User: A proline at the start of a helix stands out in this site, on a nucleotidyltransferase family protein from an uncultured Shewanella species. The partner is an 87-residue minibinder.

Target: MSLFNAAQLGLKENELNMLLHEIERFPVFTQVVLFGSRAKGTYKPGSDIDLAVMGDKVSSRDVSAFNYALNEETCLPYYFDIVHITQVSPAPLCRHIKEHGIVLASRFQN

Starting binder: MNEFEEDLAEIVEEDLSEEEREAGALILALKLSRREGIRSPEEFAERFRREAPDKIERDPRYREIYEIVKGEKFREELEELIREYIQ

A model of the two together, with the target as the first chain:
Amino acid sequence: MSLFNAAQLGLKENELNMLLHEIERFPVFTQVVLFGSRAKGTYKPGSDIDLAVMGDKVSSRDVSAFNYALNEETCLPYYFDIVHITQVSPAPLCRHIKEHGIVLASRFQN
Amino acid sequence: MNEFEEDLAEIVEEDLSEEEREAGALILALKLSRREGIRSPEEFAERFRREAPDKIERDPRYREIYEIVKGEKFREELEELIREYIQ
């Protein structure tokens, strides 16, 4: 069962599929979670797409490459805001993502 | 209405818990760090005050979040996020 769909996020189906495809290019991210207004259903037409990325091997270079892929290489008509979440990230932000976030990708990392 | 003003209104004017407002403020500060080059809690607090001076004066909800963003706890949280994200 799908836990989310494009309409819920304010996206066209092909736009969501392109986003998911780009996420697959970054297996270093063991989780990618959409948060913010689109996760809460309070977005407006110009709202950003806020994504949290997680993984023990994630580097700043990985985050920059993902940001470039989404904002510059795709033709998606949105601004993507990428946040790297770690064990030292503030509890209010982590709880917001855990409680309201929509998991777009989740992978085991051995 | 500019994007900052809309984002701020969402944080303050919705029926959110204090923790949820703090999370919203942290998210907004990270966006401003990227887009406007704001690198410190003081710069964020000043941007907040400039955007909503009348509301801070007249609306307890705006005053409450403004006091949160001036606080030492918020400063430490934001500095940690900026250090991790930027570095």
């Amino acid at each position: 069962m799908s836990l989310f769909n494009a309409a819920q996020l304010g996206l066209k189906e092909n736009e969501l599929n392109m986003l998911l495809h780009e996420i697959e290019r970054f297996p270093v991210f063991t989780q990618v979670v959409l948060f913010g207004s689109r996760a809460k259903g309070t977005y407006k037409p110009g709202s950003d797409i806020d994504l949290a990325v997680m993984g023990d091997k994630v580097s700043s270079r990985d985050v920059s490459a993902f940001n470039y892929a989404l904002n510059e290489e795709t033709c998606l008509p949105y601004y993507f805001d990428i946040v790297h979440i770690t064990q030292v990230s503030p509890a209010p932000l982590c709880r917001h993502i855990k409680e309201h976030g929509i998991v777009l990708a989740s992978r085991f990392q051995n | 209405m500019n994007e900052f003003e809309e984002d701020l209104a969402e944080i303050v004017e919705e029926d959110l818990s204090e923790e949820e407002r703090e999370a919203g403020a942290l998210i907004l500060a990270l966006k401003l760090s990227r887009r406007e080059g704001i690198r410190s809690p003081e710069e964020f607090a000043e941007r907040f005050r400039r955007e909503a001076p009348d509301k801070i004066e007249r609306d307890p909800r705006y005053r409450e979040i403004y006091e949160i963003v001036k606080g030492e706890k918020f400063r430490e949280e934001l500095e940690e996020l900026i250090r991790e994200y930027i570095q």

How does the binder sit?

Advisor: Its second and sixth helices cover that proline, the target's Pro92, along with nearby Pro90 and Leu93, while its basic side chains reach the target's Asp48, Asp50 and Asp81. All structures and binding effects here are computed, and no binder has been made or tested.

User: Binder Glu19 lies against the target's Pro92 and Arg95, forming a salt bridge with the arginine. Would you expect aspartate in its place to help engagement?

Advisor: No, predicted engagement seems unaffected. Aspartate keeps the salt bridge and the Pro92 contact, though it no longer packs against Arg95. Charge probably matters more than length here. The starting design remains the running best.

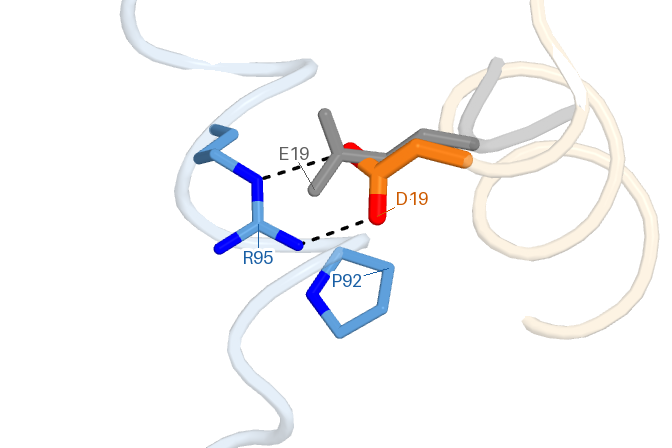
Aspartate in place of Glu19 beside target Pro92 and Arg95, with the old side chain gray, the new one orange and target residues blue. Dashes in these pictures mark polar contacts in a single prediction; the description keeps to bonds found in a majority of the models.

User: Binder Lys31 bridges to the target's Asp48 and Asp50 and leans on Asp81. Would arginine in its place disrupt binding?

Advisor: No, modelled binding looks undisturbed. Arginine extends the salt bridges to Asp81, while binder Glu10 loses its hydrogen bond to target Thr42. This acidic patch seems to accept either positive side chain. Lysine stays.

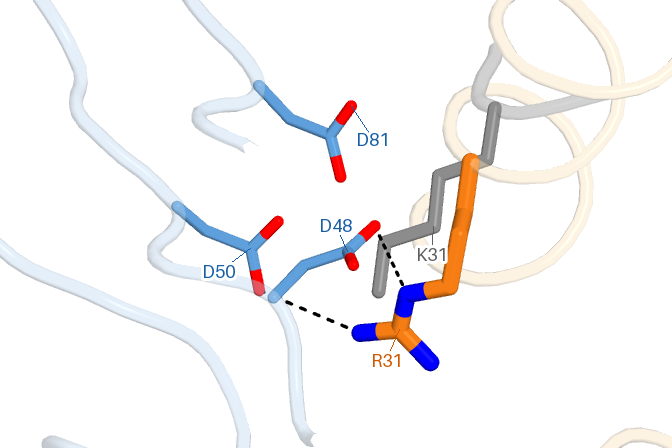
Arginine in place of Lys31, with target Asp48, Asp50 and Asp81.

User: Binder Glu20 sits near the like-charged target Glu99, and binder Ile27 rests on target Phe35 and Leu93. Would methionine in place of Glu20, with valine in place of Ile27, bind any differently from the running best?

Advisor: Yes, far more weakly by prediction, and no reliable bound arrangement emerges. The smaller valine may underfill the hydrophobic contact, but its effect cannot be separated from methionine's.

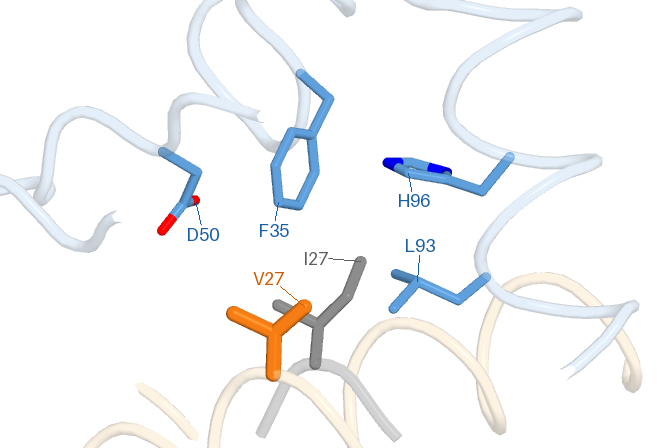
Valine in place of Ile27, with target Phe35, Leu93 and His96.

User: Phe74, in a binder loop, makes no lasting target contact. Would tyrosine in its place strengthen the grip?

Advisor: Yes, it strengthens predicted binding and joins the running best. Tyrosine lies against the target's Pro90 and Pro92, and binder Leu26 also reaches Pro92, although packing on Asp48 and Leu93 thins. Aromatic rings suit prolines, and the hydroxyl may favor a ring position at this exposed edge.

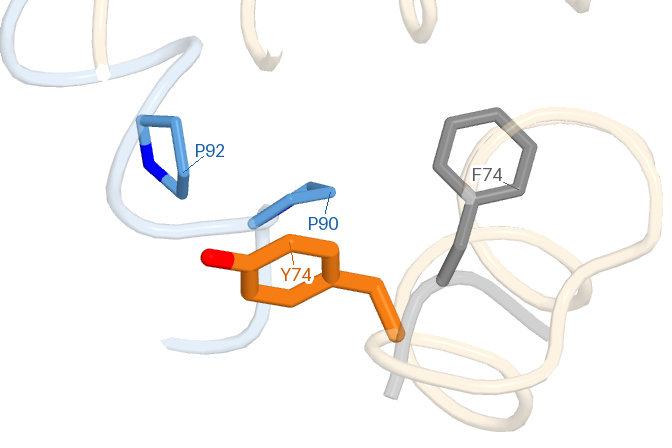
Tyrosine in place of Phe74, with target Pro90 and Pro92.

User: Next come glycine in place of Glu19, histidine in place of Glu20, arginine in place of Lys31 and lysine in place of Arg35. Glu19 contacts target Pro92 and Arg95, Glu20 grazes His100, and both basic residues bridge to Asp48, with Lys31 also reaching Asp50. Does binding drop?

Advisor: Yes, it drops steeply in the prediction, leaving no trustworthy placement. Arg31 alone looks harmless in the earlier step, so suspicion falls on the others. Glycine cannot bridge to Arg95 and may loosen the helix, though that is only an inference.

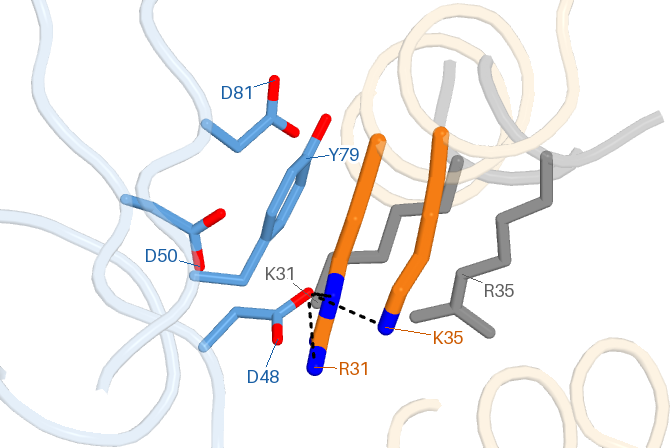
Arginine in place of Lys31 and lysine in place of Arg35, with target Asp48, Asp50 and Asp81.

User: Would you expect glutamine in place of Glu19, the partner of target Arg95, to help alongside tyrosine in place of Gln87, which hydrogen-bonds to target Ser60?

Advisor: No, the pair should hinder engagement. Glutamine trades the salt bridge for a hydrogen bond and leaves Pro92, as does binder Ala23. Tyrosine only brushes Ser60. Since aspartate is tolerated at 19, the lost charge is a plausible cause, but either substitution could contribute.

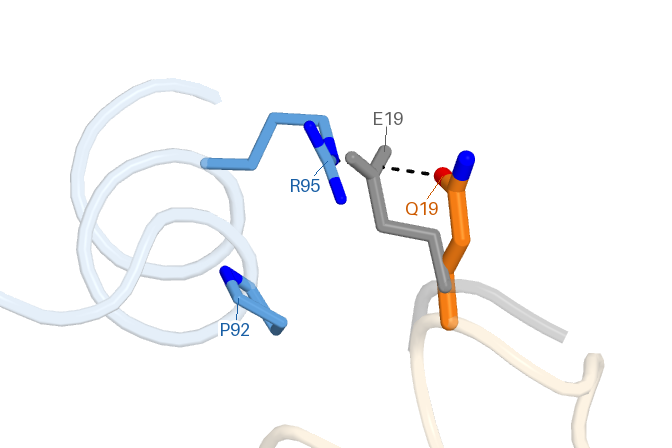
Glutamine in place of Glu19, with target Pro92 and Arg95.

User: Take aspartate in place of both Leu16 and Ser17, lysine in place of Arg47 and arginine in place of Glu84. Binder Leu16 skims target Lys40, Ser17 and Arg47 have no stable partner, and Glu84 hydrogen-bonds to target His84. Would this disrupt binding?

Advisor: No, it enhances predicted binding, and the whole set enters the running best. Arg84 both hydrogen-bonds to His84 and packs against it, while the other new residues make no persistent contact. Binder Glu20 also gains a salt bridge to target Lys40. Arginine's long, flat-tipped side chain may suit the histidine, but no single substitution can take the credit.

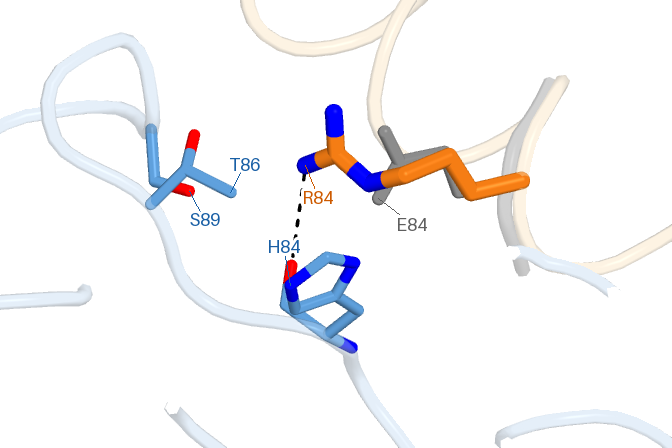
Arginine in place of Glu84, with target His84, Thr86 and Ser89.

User: Binder Glu80 only just reaches target Val88. Would arginine in its place bind any differently from the running best?

Advisor: Yes, more weakly, the prediction says. Arginine packs on Val88, but binder Glu10 loses a salt bridge to target Lys44, and binder Arg34 leaves target Tyr79. The local gain may come at the cost of shifting the binder.

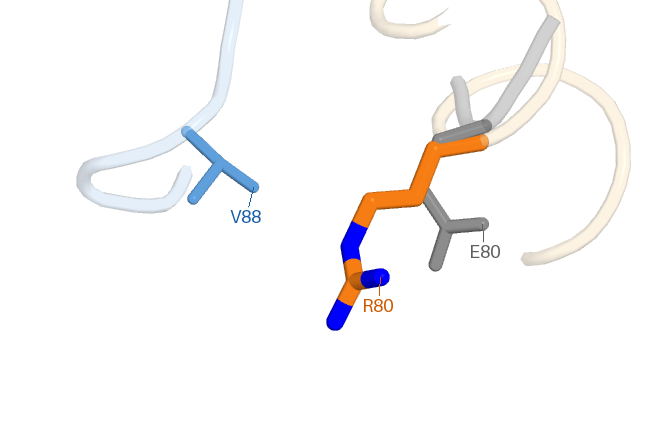
Arginine in place of Glu80, with target Val88.

User: Now try glutamine in place of Glu6, tyrosine in place of both Glu14 and Glu22, and tryptophan in place of Leu30. In order, the old residues graze target Lys44, bridge to Lys40, and rest on Pro92 and Val83. Would this strengthen the grip?

Advisor: No, the predicted grip weakens greatly, with no dependable binding mode. Removing acids near the target's lysines could hurt, as could the added bulk, and this step cannot distinguish them.

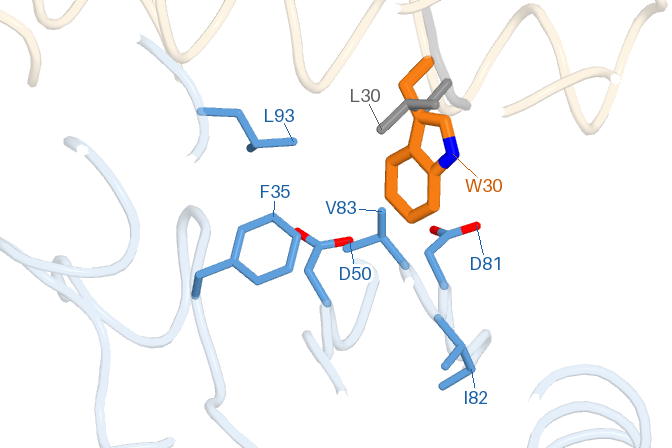
Tryptophan in place of Leu30, with target Asp81, Ile82 and Val83.

User: Neither Gly24 nor Glu67 of the binder holds a target contact. Judge the variant with glutamate in place of Gly24 and aspartate in place of Glu67: does binding drop?

Advisor: No, predicted binding climbs sharply, making this the running best. Glu24 forms a salt bridge with target Lys40, as does binder Asp16, while Asp67 stays clear of the target. Binder Ile27 gains His96, and Glu20 no longer sits by target Glu99. Glu24 is the likelier contributor, supplying a complementary charge and perhaps steadying the helix, though it is never tried alone.

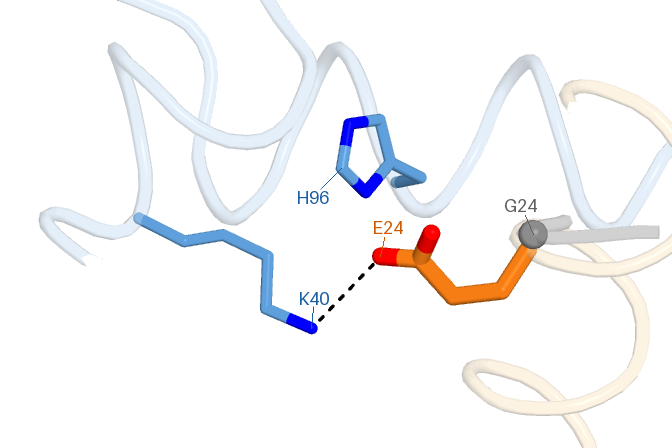
Glutamate in place of Gly24, with target Lys40 and His96.

User: Binder Leu78 brushes target Pro90. Binder Arg84 now hydrogen-bonds to Ser89 and the His84 backbone, and lies along His84 and Thr86. Would you expect asparagine in place of Leu78, with tyrosine in place of Arg84, to help?

Advisor: No, they should hinder engagement severely, and the complex cannot be modelled with confidence. Tyrosine may be unable to copy arginine's hydrogen bonds, and polar asparagine could unsettle the binder's own packing.

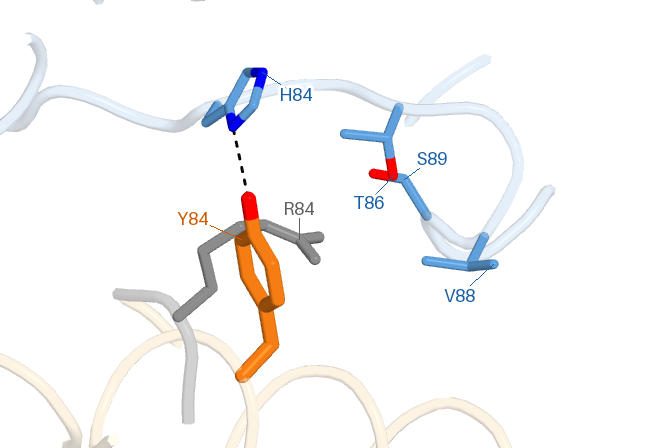
Tyrosine in place of Arg84, with target His84, Thr86 and Ser89.

User: Consider serine in place of Glu20, tryptophan in place of Leu26, isoleucine in place of Tyr74 and threonine in place of Arg84. Glu20 holds target Lys40 and His96, Leu26 covers both prolines, Tyr74 covers Pro92, and Arg84 holds His84, Thr86 and Ser89. Would this disrupt binding?

Advisor: Yes, predicted binding is badly disrupted, with no convincing docked structure. Serine and threonine are probably too short for the old polar contacts, and the surface facing the prolines changes too, so the cause remains open.

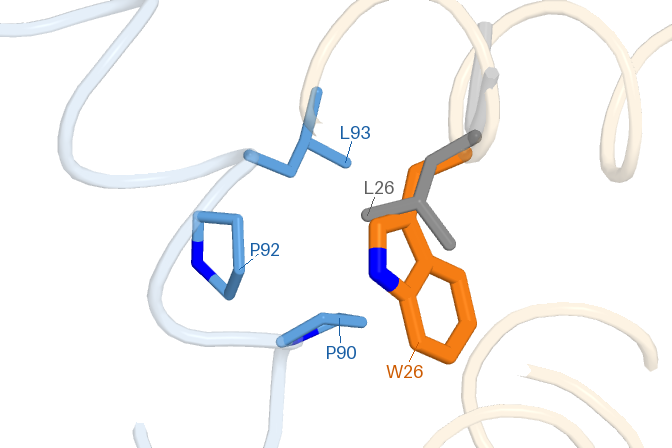
Tryptophan in place of Leu26, with target Pro90, Pro92 and Leu93.

User: Would tyrosine in place of Arg84 alone, facing target His84, Thr86 and Ser89, bind any differently from the running best?

Advisor: Yes, it is expected to bind far more weakly. Tyrosine still hydrogen-bonds to His84 and touches Ser60, but gives up Thr86 and Ser89. Binder Tyr85 also stops packing on target Asp81. This isolates position 84, where arginine's reach and hydrogen-bond donors appear hard to replace with a rigid ring.

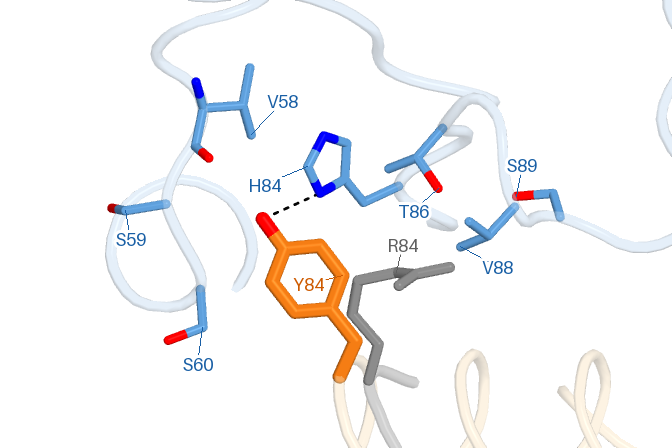
Tyrosine in place of Arg84, with target Ser60, His84, Thr86 and Ser89.

User: Suppose we put arginine in place of Glu10, isoleucine in place of Leu26, alanine in place of Glu80 and leucine in place of Gln87. Glu10 bridges to target Lys44, Leu26 covers the prolines, and Glu80 and Gln87 skim Val88 and Ser64 respectively. Would the grip strengthen?

Advisor: No, the modelled grip weakens markedly. Arg10 scarcely meets Lys44, Ala80 and Leu87 have no regular partner, and binder Arg84 loses its packing on Thr86. Ile26 keeps the prolines and adds Leu93. Turning a salt bridge into a like-charge pairing is one likely cost.

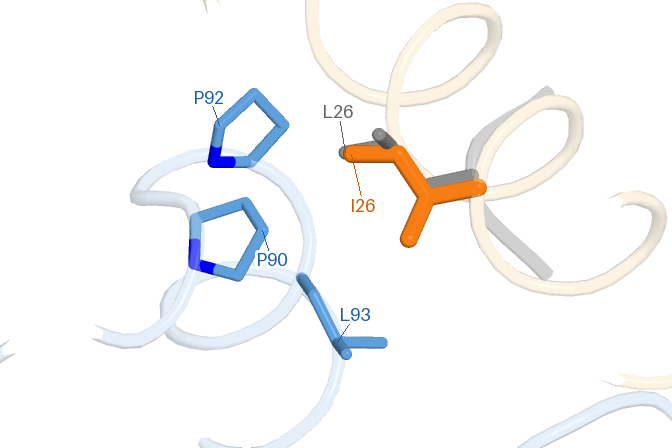
Isoleucine in place of Leu26, with target Pro90, Pro92 and Leu93.

User: Judge leucine in place of Glu22, lysine in place of Tyr74, alanine in place of Arg84 and isoleucine in place of Tyr85. Glu22 and Tyr74 touch target Pro92, Arg84 holds the His84 region, and Tyr85 hydrogen-bonds to Asp81 and lies on Val83. Does binding drop?

Advisor: Yes, computed binding drops heavily, and the binder's position becomes uncertain. Alanine and isoleucine lack the side-chain hydrogen bonds of the residues they replace, which may matter, as may losing the ring over Pro92.

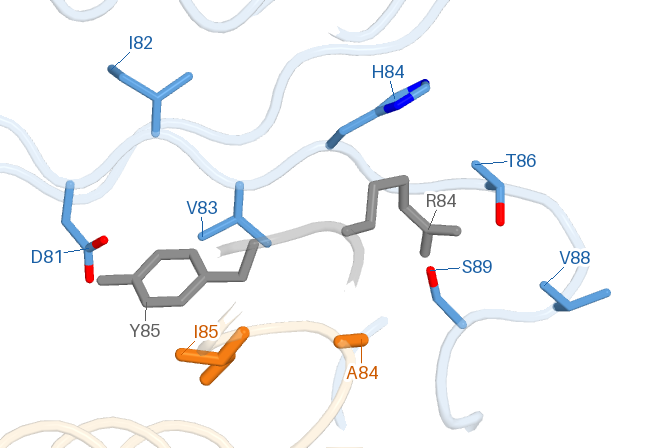
Alanine in place of Arg84 and isoleucine in place of Tyr85, laid onto the earlier design's pose beside target Asp81, Val83 and His84.

User: Binder Leu30 rests on target Val83. Would you expect tryptophan in its place, with nothing else changed, to help?

Advisor: No, it should hinder engagement substantially. Tryptophan spreads over the target's Asp81, Ile82 and Val83, and binder Lys31 gains salt bridges to Asp48 and Asp50. Yet binder Asp17 loses Arg95, Glu19 leaves Pro92, and Arg34 leaves Tyr79. The large ring may lever the helix out of position.

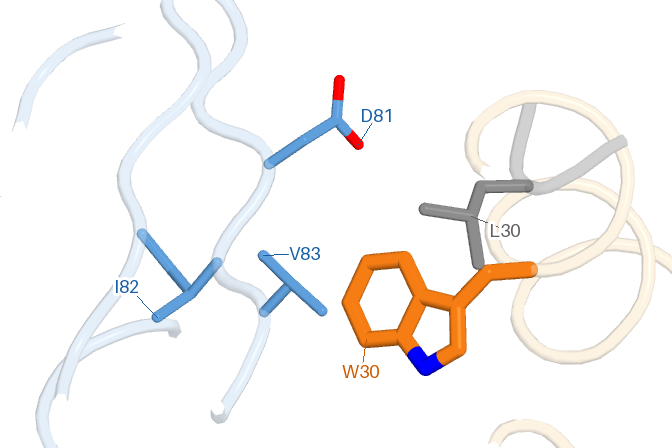
Tryptophan in place of Leu30, with target Asp81, Ile82 and Val83.

User: Which design comes out best overall?

Advisor: The one carrying Asp16, Asp17, Glu24, Lys47, Asp67, Tyr74 and Arg84. It is predicted to bind far better than the start, with a confidently modelled interface.

Its sequence: MNEFEEDLAEIVEEDDDEEEREAEALILALKLSRREGIRSPEEFAEKFRREAPDKIERDPRYREIYDIVKGEKYREELEELIRRYIQ

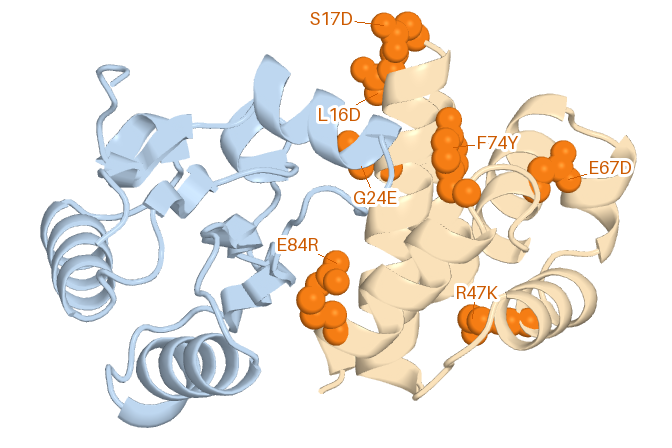
The final complex, with the target pale blue, the binder pale orange and side chains that differ from the start as orange spheres.

User: What does this target want from a binder?

Advisor: The predictions favor close packing over the target's Pro90, Pro92, Leu93 and Phe35, supplied by binder Ala23, Leu26, Ile27, Tyr74 and Leu81. Around it they favor acids: binder positions 14, 16, 20 and 24 for target Lys40, position 10 for Lys44, and 17 and 19 for Arg95. The target's Asp48 and Asp81 take basic partners such as binder Arg34, with Tyr85 also hydrogen-bonding to Asp81.

Single substitutions give the clearest support for tyrosine over phenylalanine at binder position 74, arginine over tyrosine at 84, and leucine over tryptophan at 30. The predictions also argue against arginine at 80 and, less directly, against removing the acids that face the target's basic residues. A larger side chain that adds contacts locally can still lower predicted binding.